The target was a response regulator from Hyphomicrobiales.

Target sequence: MKRILVVEDEPLIAMEVESILEDGGHVVVGVARDADAAFAMAEREKPDAATMDIDLARKTSGLDAAERLYRRLGVRSVFVSSRIDARVIAAAADFEPLGFVSKPPWKTELLAALRKLE

Starting nanobody (VHH), numbered sequentially along the chain: QVQLQESGGGLVQAGGSLRLSCAASGSFSSAYVWGWYRQAPGKEREFVATISLRGKTRYADSVKGRFTISRDNAKNTVYLQMNSLKPEDTAVYYCAVLVRLSPDSTERATYWGQGTQVTVSS

A model of the two together, with the target as the first chain:
């Protein structure tokens, strides 16, 4: 069981991610819809990891949010993206990513990425 | 291919109630999450409520305590019971659903309805 922050601005996707995590025996400590909310929640709730939608708001990058969580709080992310390509993987490499999963996420992929915390 | 049809909108006086329905038809294996959104003239579309397959619900703060989302899985239908309506609730209401397209696939897709008008007069 791990404590997970969900960072996703699309409510249907956020609820599906929450359902997957809870079915996998994890606790969702919050759902943040932008980078600032994500950082504030992570600082307060001290999650073990985050699920991070790379394409948050058009003016806000999920990669920037994940970098901030990692560098400031030591919180690693599973990245969720509609397109997973070499540029996305390279951009996140310095943040110790737990994995990359397609959006909307598959249960098995998401839970497998989080097992890397062990 | 999935089609969503909203119904139940209309004109109602402040303090009144309406019940919206949205039924899904077409080719899909299961509906995971339903949601309701609304868009007032000149404003961005905003989240209203979601309900998961297991019945977990979330609401926008502006409607909490007044609106109730529910679902009937046998009918592939989601409902929004709207009580204590205010002029500020005037908007086009849209349903949305996240579905699994086939039992053999983990592929999921989100579909949107065409919208139904709700007008609350003072």
């Amino acid at each position: 069981m791990k404590r997970i922050l969900v960072v996703e601005d699309e409510p249907l996707i956020a609820m599906e991610v929450e359902s997957i995590l809870e079915d996998g025996g994890h606790v969702v400590v919050g759902v943040a819809r932008d980078a600032d909310a994500a950082f504030a929640m992570a600082e307060r709730e001290k999650p073990d990891a985050a699920t991070m939608d790379i394409d948050l708001a058009r003016k806000t990058s999920g990669l920037d949010a994940a970098e901030r969580l990692y560098r400031r709080l030591g919180v690693r992310s599973v990245f969720v993206s509609s397109r997973i390509d070499a540029r996305v993987i390279a951009a996140a490499a310095d943040f110790e990513p737990l994995g990359f999963v397609s959006k909307p996420p598959w249960k098995t992929e998401l839970l497998a990425a989080l097992r890397k915390l062990e | 291919q999935v089609q969503l049809q909203e119904s139940g909108g209309g004109l109602v006086q402040a303090g009144g109630s309406l019940r919206l329905s949205c039924a899904a038809s077409g080719s899909f294996s299961s509906a995971y999450v339903w949601g309701w959104y609304r868009q007032a003239p000149g404003k961005e579309r905003e989240f209203v409520a979601t309900i998961s397959l297991r019945g977990k619900t979330r609401y926008a703060d502006s409607v909490k305590g007044r609106f109730t989302i529910s679902r009937d899985n046998a009918k592939n239908t989601v409902y929004l019971q709207m009580n204590s309506l205010k002029p500020e609730d005037t908007a086009v209401y849209y349903c949305a659903v996240l579905v699994r397209l086939s039992p053999d696939s983990t592929e999921r897709a989100t579909y949107w309805g065409q919208g139904t008008q709700v007008t609350v007069s003072s």

All structures and binding changes were predicted by computer, and none was measured in the lab.

The first design carried p.Arg108His in the binder's CDR3, where arginine had formed a salt bridge with target Glu16 and rested against target Pro104. Predicted binding was about unchanged, so the starting nanobody remained the incumbent. Histidine kept the proline contact without the bridge, and binder Arg58 left target Met15, suggesting that neither lost interaction was essential.

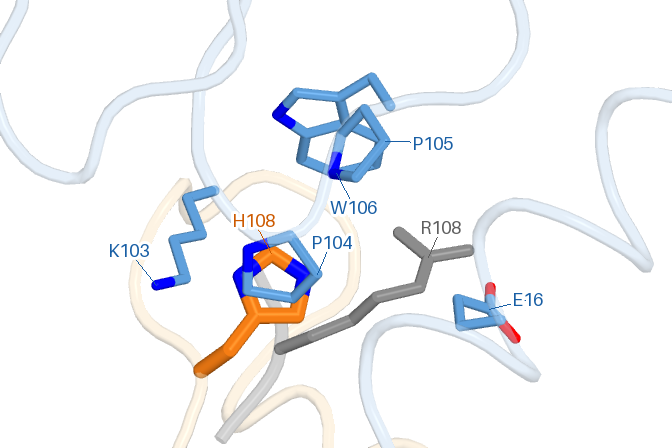
The swap p.Arg108His near target Glu16 and Pro104, with the old side chain gray, the new one orange and target residues blue. The close-ups each come from a single predicted structure, whose polar contacts are dashed; the text counts only contacts that most of the models share.

Next, p.Ala31Thr in CDR1 was paired with p.Arg108Pro. The alanine had no steady target contact, while the arginine met target Glu16 and Pro104. This design came out ahead in the prediction, and both swaps were carried forward. Binder Thr31 found no steady partner, Pro108 lay against target Pro104, and contacts elsewhere with target Leu12 and Ile13 were lost. Proline may have stiffened CDR3 usefully, though neither swap was tested alone.

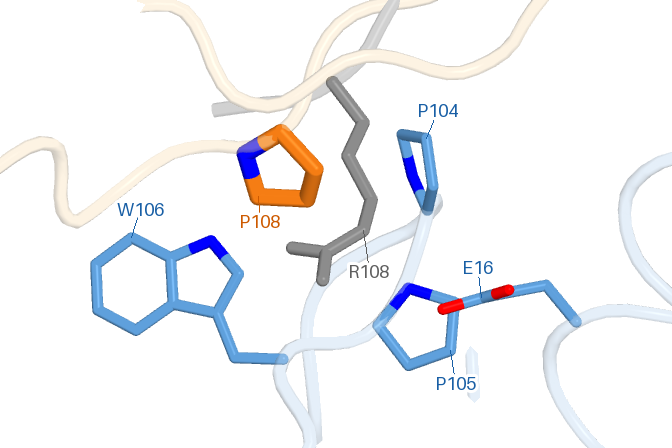
The swap p.Arg108Pro beside target Glu16, Pro104, Pro105 and Trp106.

The swaps p.Pro103Arg and p.Glu107Gly replaced CDR3 residues that had no steady hold on the target. Together they were predicted to strengthen binding, giving a new incumbent. Binder Arg103 stayed unengaged and Gly107 only grazed target Trp106, so the contacts explained little. A change in loop shape or charge may have helped.

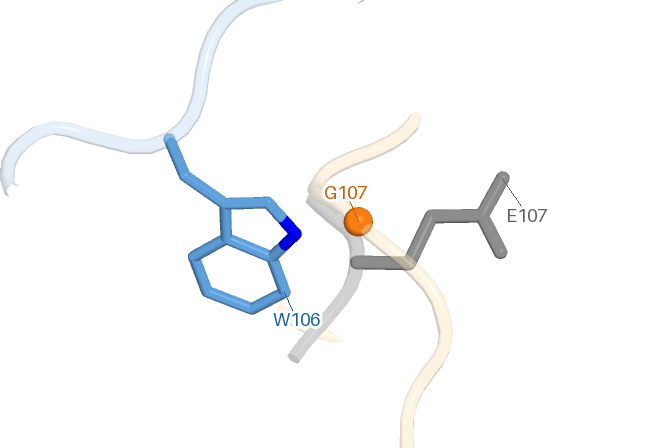
The swap p.Glu107Gly near target Trp106.

Farther along CDR3, p.Thr110Ile replaced a threonine that touched target Leu12. The prediction put this design ahead, and the swap was kept. Isoleucine reached target Leu12, Ile13 and Pro104, while binder framework residue Tyr37 gained a hydrogen bond to target Glu10. The larger, nonpolar side chain probably suited this hydrophobic patch better.

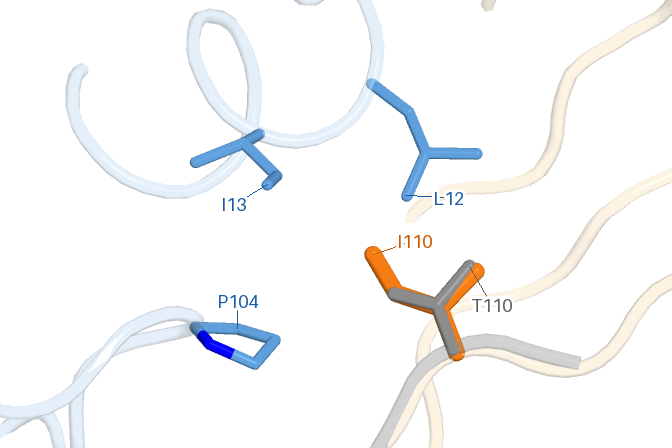
The swap p.Thr110Ile with target Leu12, Ile13 and Pro104.

Another design combined p.Ser52Gly in CDR2 with p.Leu98Tyr in CDR3. The serine had sat against target Met15, and the leucine against target Glu16 and Pro104. The pair was predicted to weaken binding and was dropped. Glycine hardly reached the methionine, while tyrosine kept leucine's partners and hydrogen-bonded to the backbone of target Pro105, which binder Pro108 no longer touched. Lost packing may have outweighed the new bond.

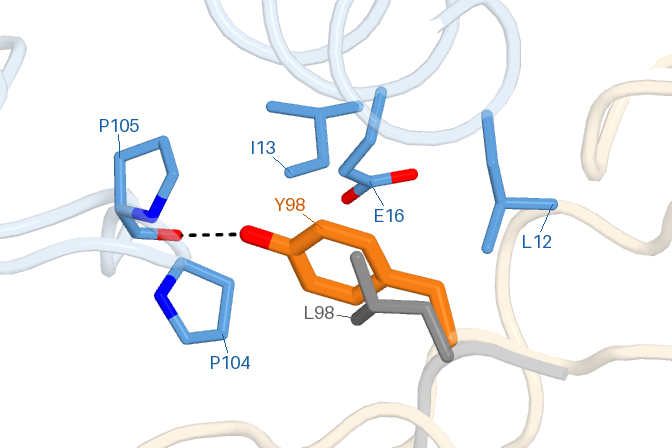
The swap p.Leu98Tyr near target Glu16, Pro104 and Pro105.

In CDR1, p.Val33Pro changed a valine nestled among target Leu12, Met15 and Glu16. It came out behind the incumbent in the prediction. Proline kept those neighbors, and binder Arg100 gained bonds to target Glu16 and the Pro105 backbone, but binder Pro108 and Ile110 lost target Pro105 and Pro104, respectively. Proline's backbone constraints may have disturbed the adjacent CDR3.

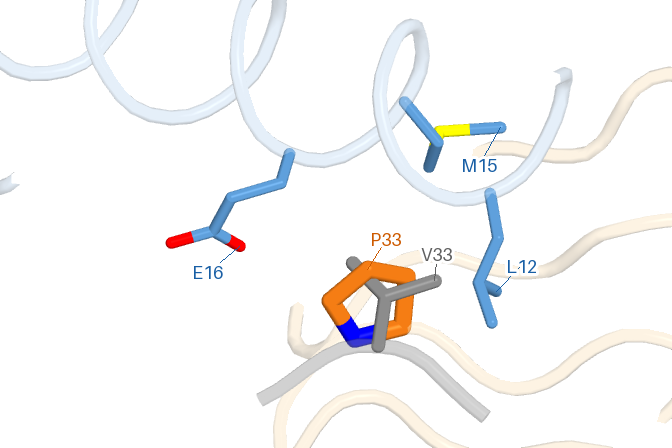
The swap p.Val33Pro among target Leu12, Met15 and Glu16.

The pair p.Tyr32Met and p.Ser52Phe altered a CDR1 contact with target Glu16 and a CDR2 contact with target Met15. Predicted binding weakened greatly. The new residues additionally reached target Pro104 and Ser19, respectively, but the nanobody shifted. Binder Val33 lost target Leu12 and Met15, and binder Tyr37 lost its hydrogen bond to target Glu10. Crowding by phenylalanine was plausible, though the methionine swap could have contributed.

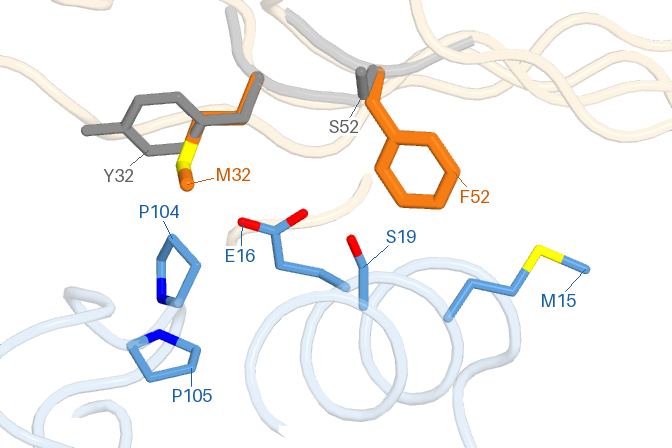
The swaps p.Ser52Phe and p.Tyr32Met near target Met15, Glu16, Ser19 and Pro104, with the old binder overlaid on the new pose.

On its own, p.Ser52Thr added a methyl group to the serine facing target Met15. This design fell far behind in the prediction. Threonine kept that contact and binder Tyr37 gained target Pro11, but binder Pro108 and Ile110 lost target Pro105 and Pro104, respectively. The site apparently had little room for even a small branch.

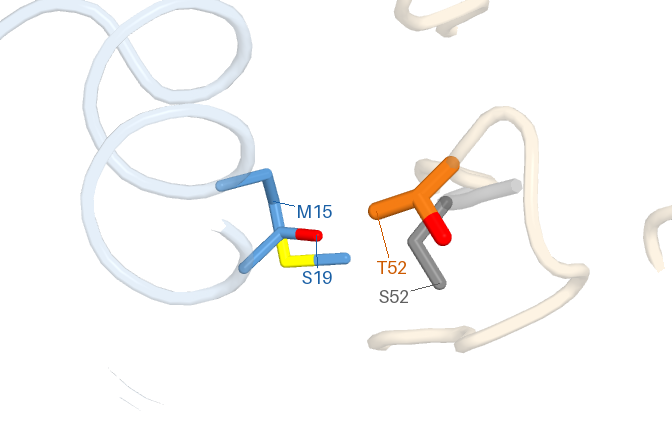
The swap p.Ser52Thr beside target Met15 and Ser19.

In CDR3, p.Ser105Val and p.Gly107Val replaced residues that each brushed target Trp106. The incumbent stayed ahead in the prediction. Binder Val107 settled against the tryptophan, but Val105 had no steady contact and Pro108 lost target Pro105. The loop may have needed glycine's flexibility, although the swaps were not separated.

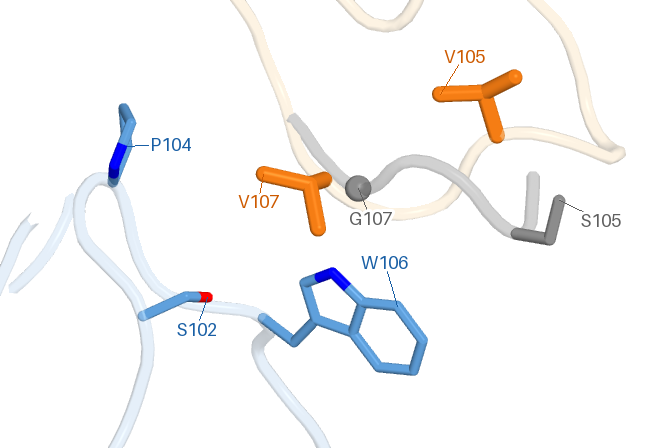
The swaps p.Gly107Val and p.Ser105Val near target Ser102, Pro104 and Trp106.

The next design joined p.Arg54Asp in CDR2 with p.Pro108Gly. The arginine had formed a salt bridge with target Asp23, and the proline by then lay along target Pro104, Pro105 and Trp106. Binding was predicted to weaken. Aspartate found no steady partner, and glycine only skimmed target Pro104, which binder Ile110 no longer contacted. Either the lost charge pairing or the thinner packing could have been responsible.

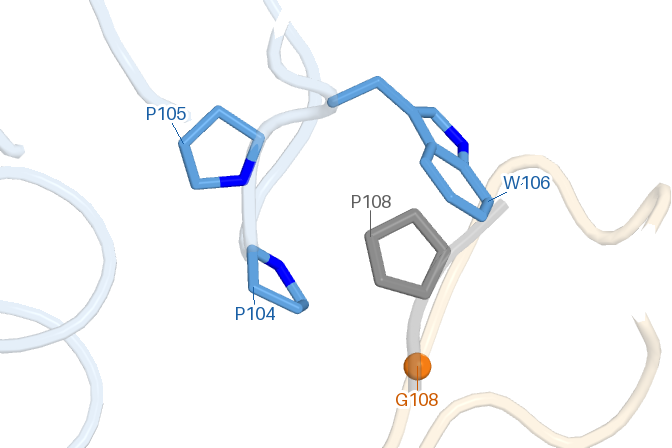
The swap p.Pro108Gly beside target Pro104, Pro105 and Trp106.

Within CDR2, p.Arg54Asp was then combined with p.Arg58Asp, replacing arginines bridged to target Asp23 and Glu18, respectively. The prediction placed this design far behind. Both bridges disappeared, leaving binder Asp58 in faint contact with target Met15 and Arg33. The acidic face of the target helix probably repelled the added negative charges.

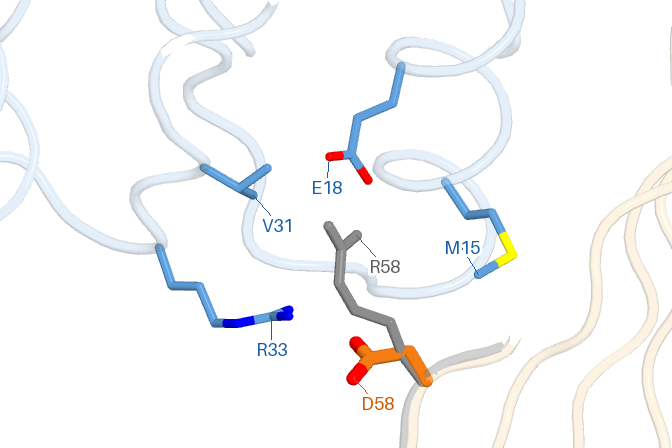
The swap p.Arg58Asp near target Met15, Glu18, Val31 and Arg33.

With p.Ser52Leu, the serine against target Met15 became a leucine. A large weakening of binding was predicted. Leucine still touched the methionine, but the nanobody moved, separating binder Val33, Thr50 and Pro108 from target Met15, Pro11 and Pro104, respectively. As with threonine and phenylalanine, excess bulk was the likely cause.

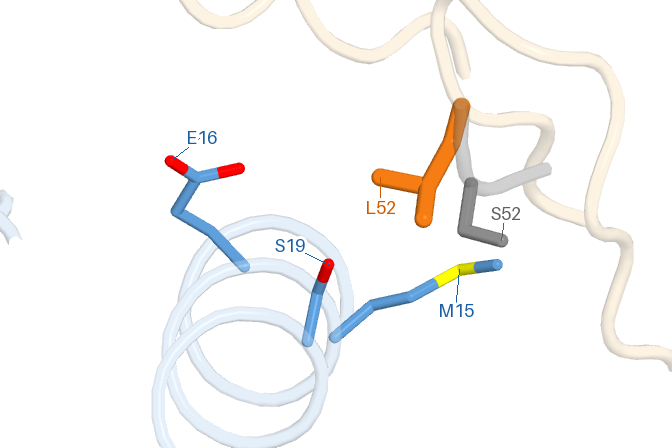
The swap p.Ser52Leu with target Met15, Glu16 and Ser19.

At the base of CDR3, p.Val97Leu changed a residue in only glancing contact with target Leu12. The design came out behind in the prediction. Leucine made no steady target contact, and binder Pro108 and Ile110 parted from target Pro105 and Pro104, respectively. The valine may have mattered indirectly, by positioning the loop.

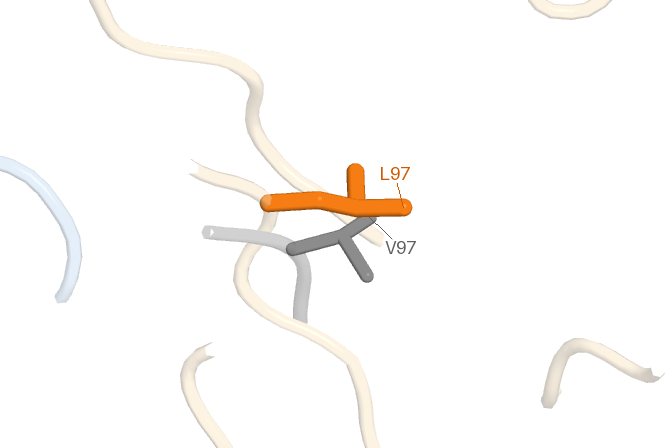
The swap p.Val97Leu, with no target residue close enough to be drawn.

The swaps p.Arg54Leu and p.Leu98Arg replaced the arginine paired with target Asp23 and the leucine against target Glu16 and Pro104. They were predicted to weaken binding sharply. Binder Leu54 had no steady partner, while Arg98 kept the old contacts and added a salt bridge to target Glu16. Binder Arg100 lost target Trp106, and binder Pro108 lost target Pro104 and Pro105. The new bridge apparently could not offset these losses.

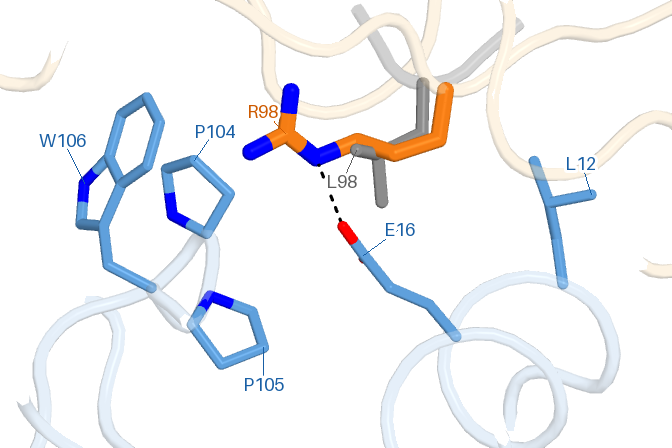
The swap p.Leu98Arg near target Leu12, Glu16 and Pro104.

A single swap, p.Arg54Lys, again changed the partner of target Asp23. It came out about level in the prediction, and the incumbent was retained. Lysine preserved the salt bridge, suggesting that positive charge mattered more here than arginine's particular shape.

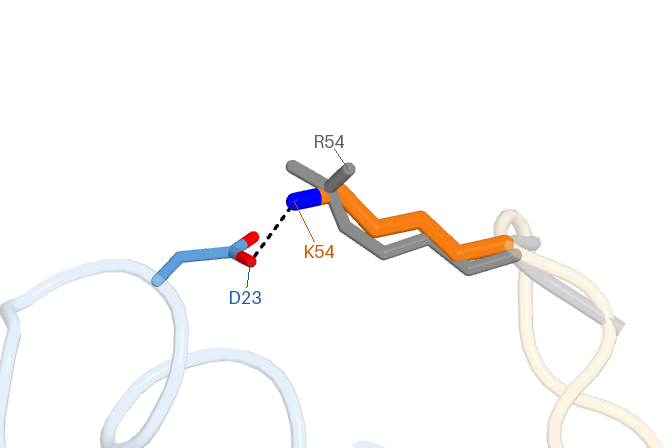
The swap p.Arg54Lys beside target Asp23.

In CDR3, p.Pro108Arg and p.Ile110Thr restored starting residues. The proline had touched target Pro104, Pro105 and Trp106, and the isoleucine target Leu12, Ile13 and Pro104. This design landed far behind in the prediction. Arginine regained its bridge to target Glu16, but threonine only grazed target Leu12. Nonpolar packing seemed to be worth more than that bridge.

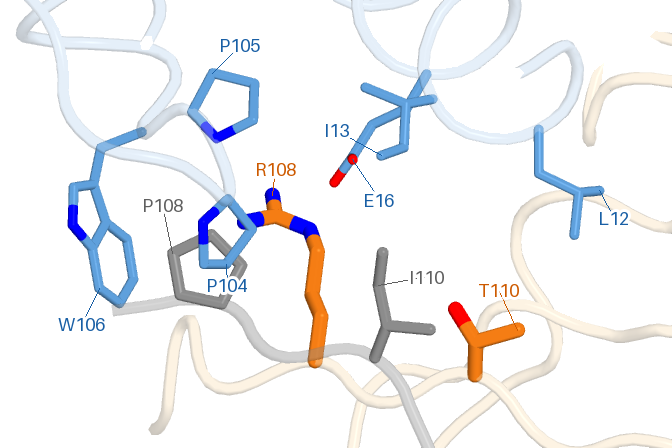
The swaps p.Pro108Arg and p.Ile110Thr near target Leu12, Ile13, Glu16 and Pro104 to Trp106.

Another design paired p.Val33Ile in CDR1 with p.Thr50Ile in CDR2. Both old residues had touched target Leu12 and Met15, with valine also meeting target Glu16 and threonine target Pro11. Predicted binding was much weaker. The isoleucines kept all these partners, while binder Arg100 and Pro108 lost target Trp106 and Pro105, respectively. Added bulk may have overfilled an already snug region.

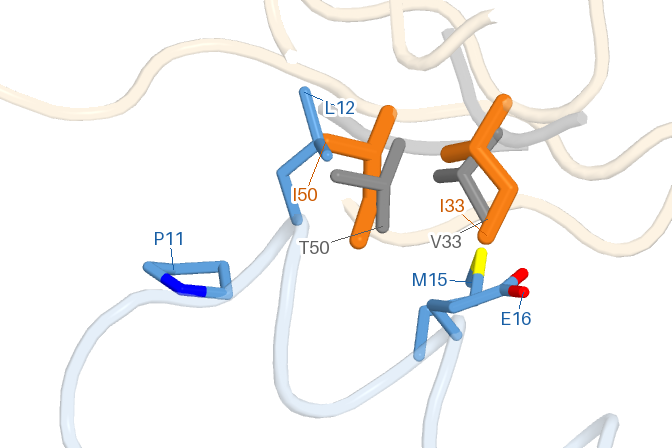
The swaps p.Val33Ile and p.Thr50Ile among target Pro11, Leu12, Met15 and Glu16.

The swaps p.Thr57Met and p.Pro108Thr changed a CDR2 residue that skimmed target Met15 and the proline lying along target Pro104 to Trp106. The design trailed the incumbent in the prediction. Binder Met57 remained peripheral and Thr108 only brushed target Pro104 and Pro105, although binder Thr106 gained target Trp106. Looser packing against this loop was a plausible cause, but neither swap was isolated.

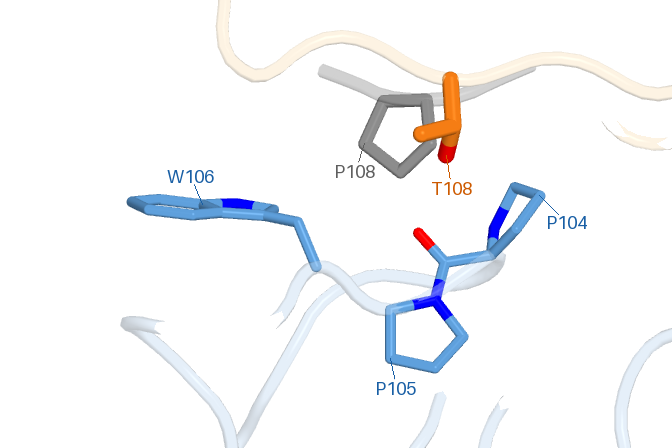
The swap p.Pro108Thr beside target Pro104, Pro105 and Trp106.

The best design overall carried p.Ala31Thr, p.Pro103Arg, p.Glu107Gly, p.Arg108Pro and p.Thr110Ile. It came out far ahead of the starting nanobody in the prediction, with a confidently modelled interface.

Final sequence: QVQLQESGGGLVQAGGSLRLSCAASGSFSSTYVWGWYRQAPGKEREFVATISLRGKTRYADSVKGRFTISRDNAKNTVYLQMNSLKPEDTAVYYCAVLVRLSRDSTGPAIYWGQGTQVTVSS

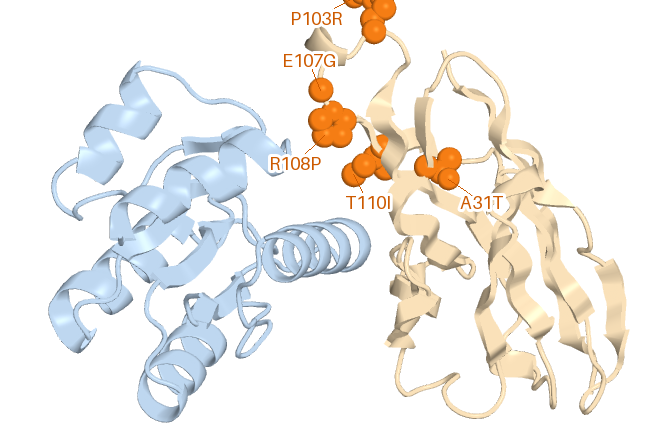
The whole final complex, with the target pale blue, the binder pale orange and side chains that differ from the start as orange spheres.

Against this target, the predictions favored a CDR3 that laid nonpolar side chains over target Leu12, Ile13 and the Pro104 to Trp106 loop. Binder Ile110 had the clearest support, while the evidence for Pro108, Gly107 and Leu98 came from paired swaps. They also favored positive charges in CDR2, with arginine or lysine at binder position 54 facing target Asp23, binder Arg58 facing target Glu18, and the unvaried binder Lys56 bridging target Glu18 and Glu22. Around target Met15, compact residues fared best, namely binder Val33, Thr50 and especially Ser52. Binder Tyr32, Tyr37, Phe47 and Arg100 completed the modelled interface at target Glu16, Glu10, Pro11 and Trp106, respectively.

The predictions disfavored extra bulk at binder position 52, proline at 33, leucine at 97, joint enlargement of 33 and 50, and acidic residues opposite the acidic helix. Designs that gained a salt bridge to target Glu16 while losing nonpolar CDR3 contacts were consistently predicted to bind more weakly.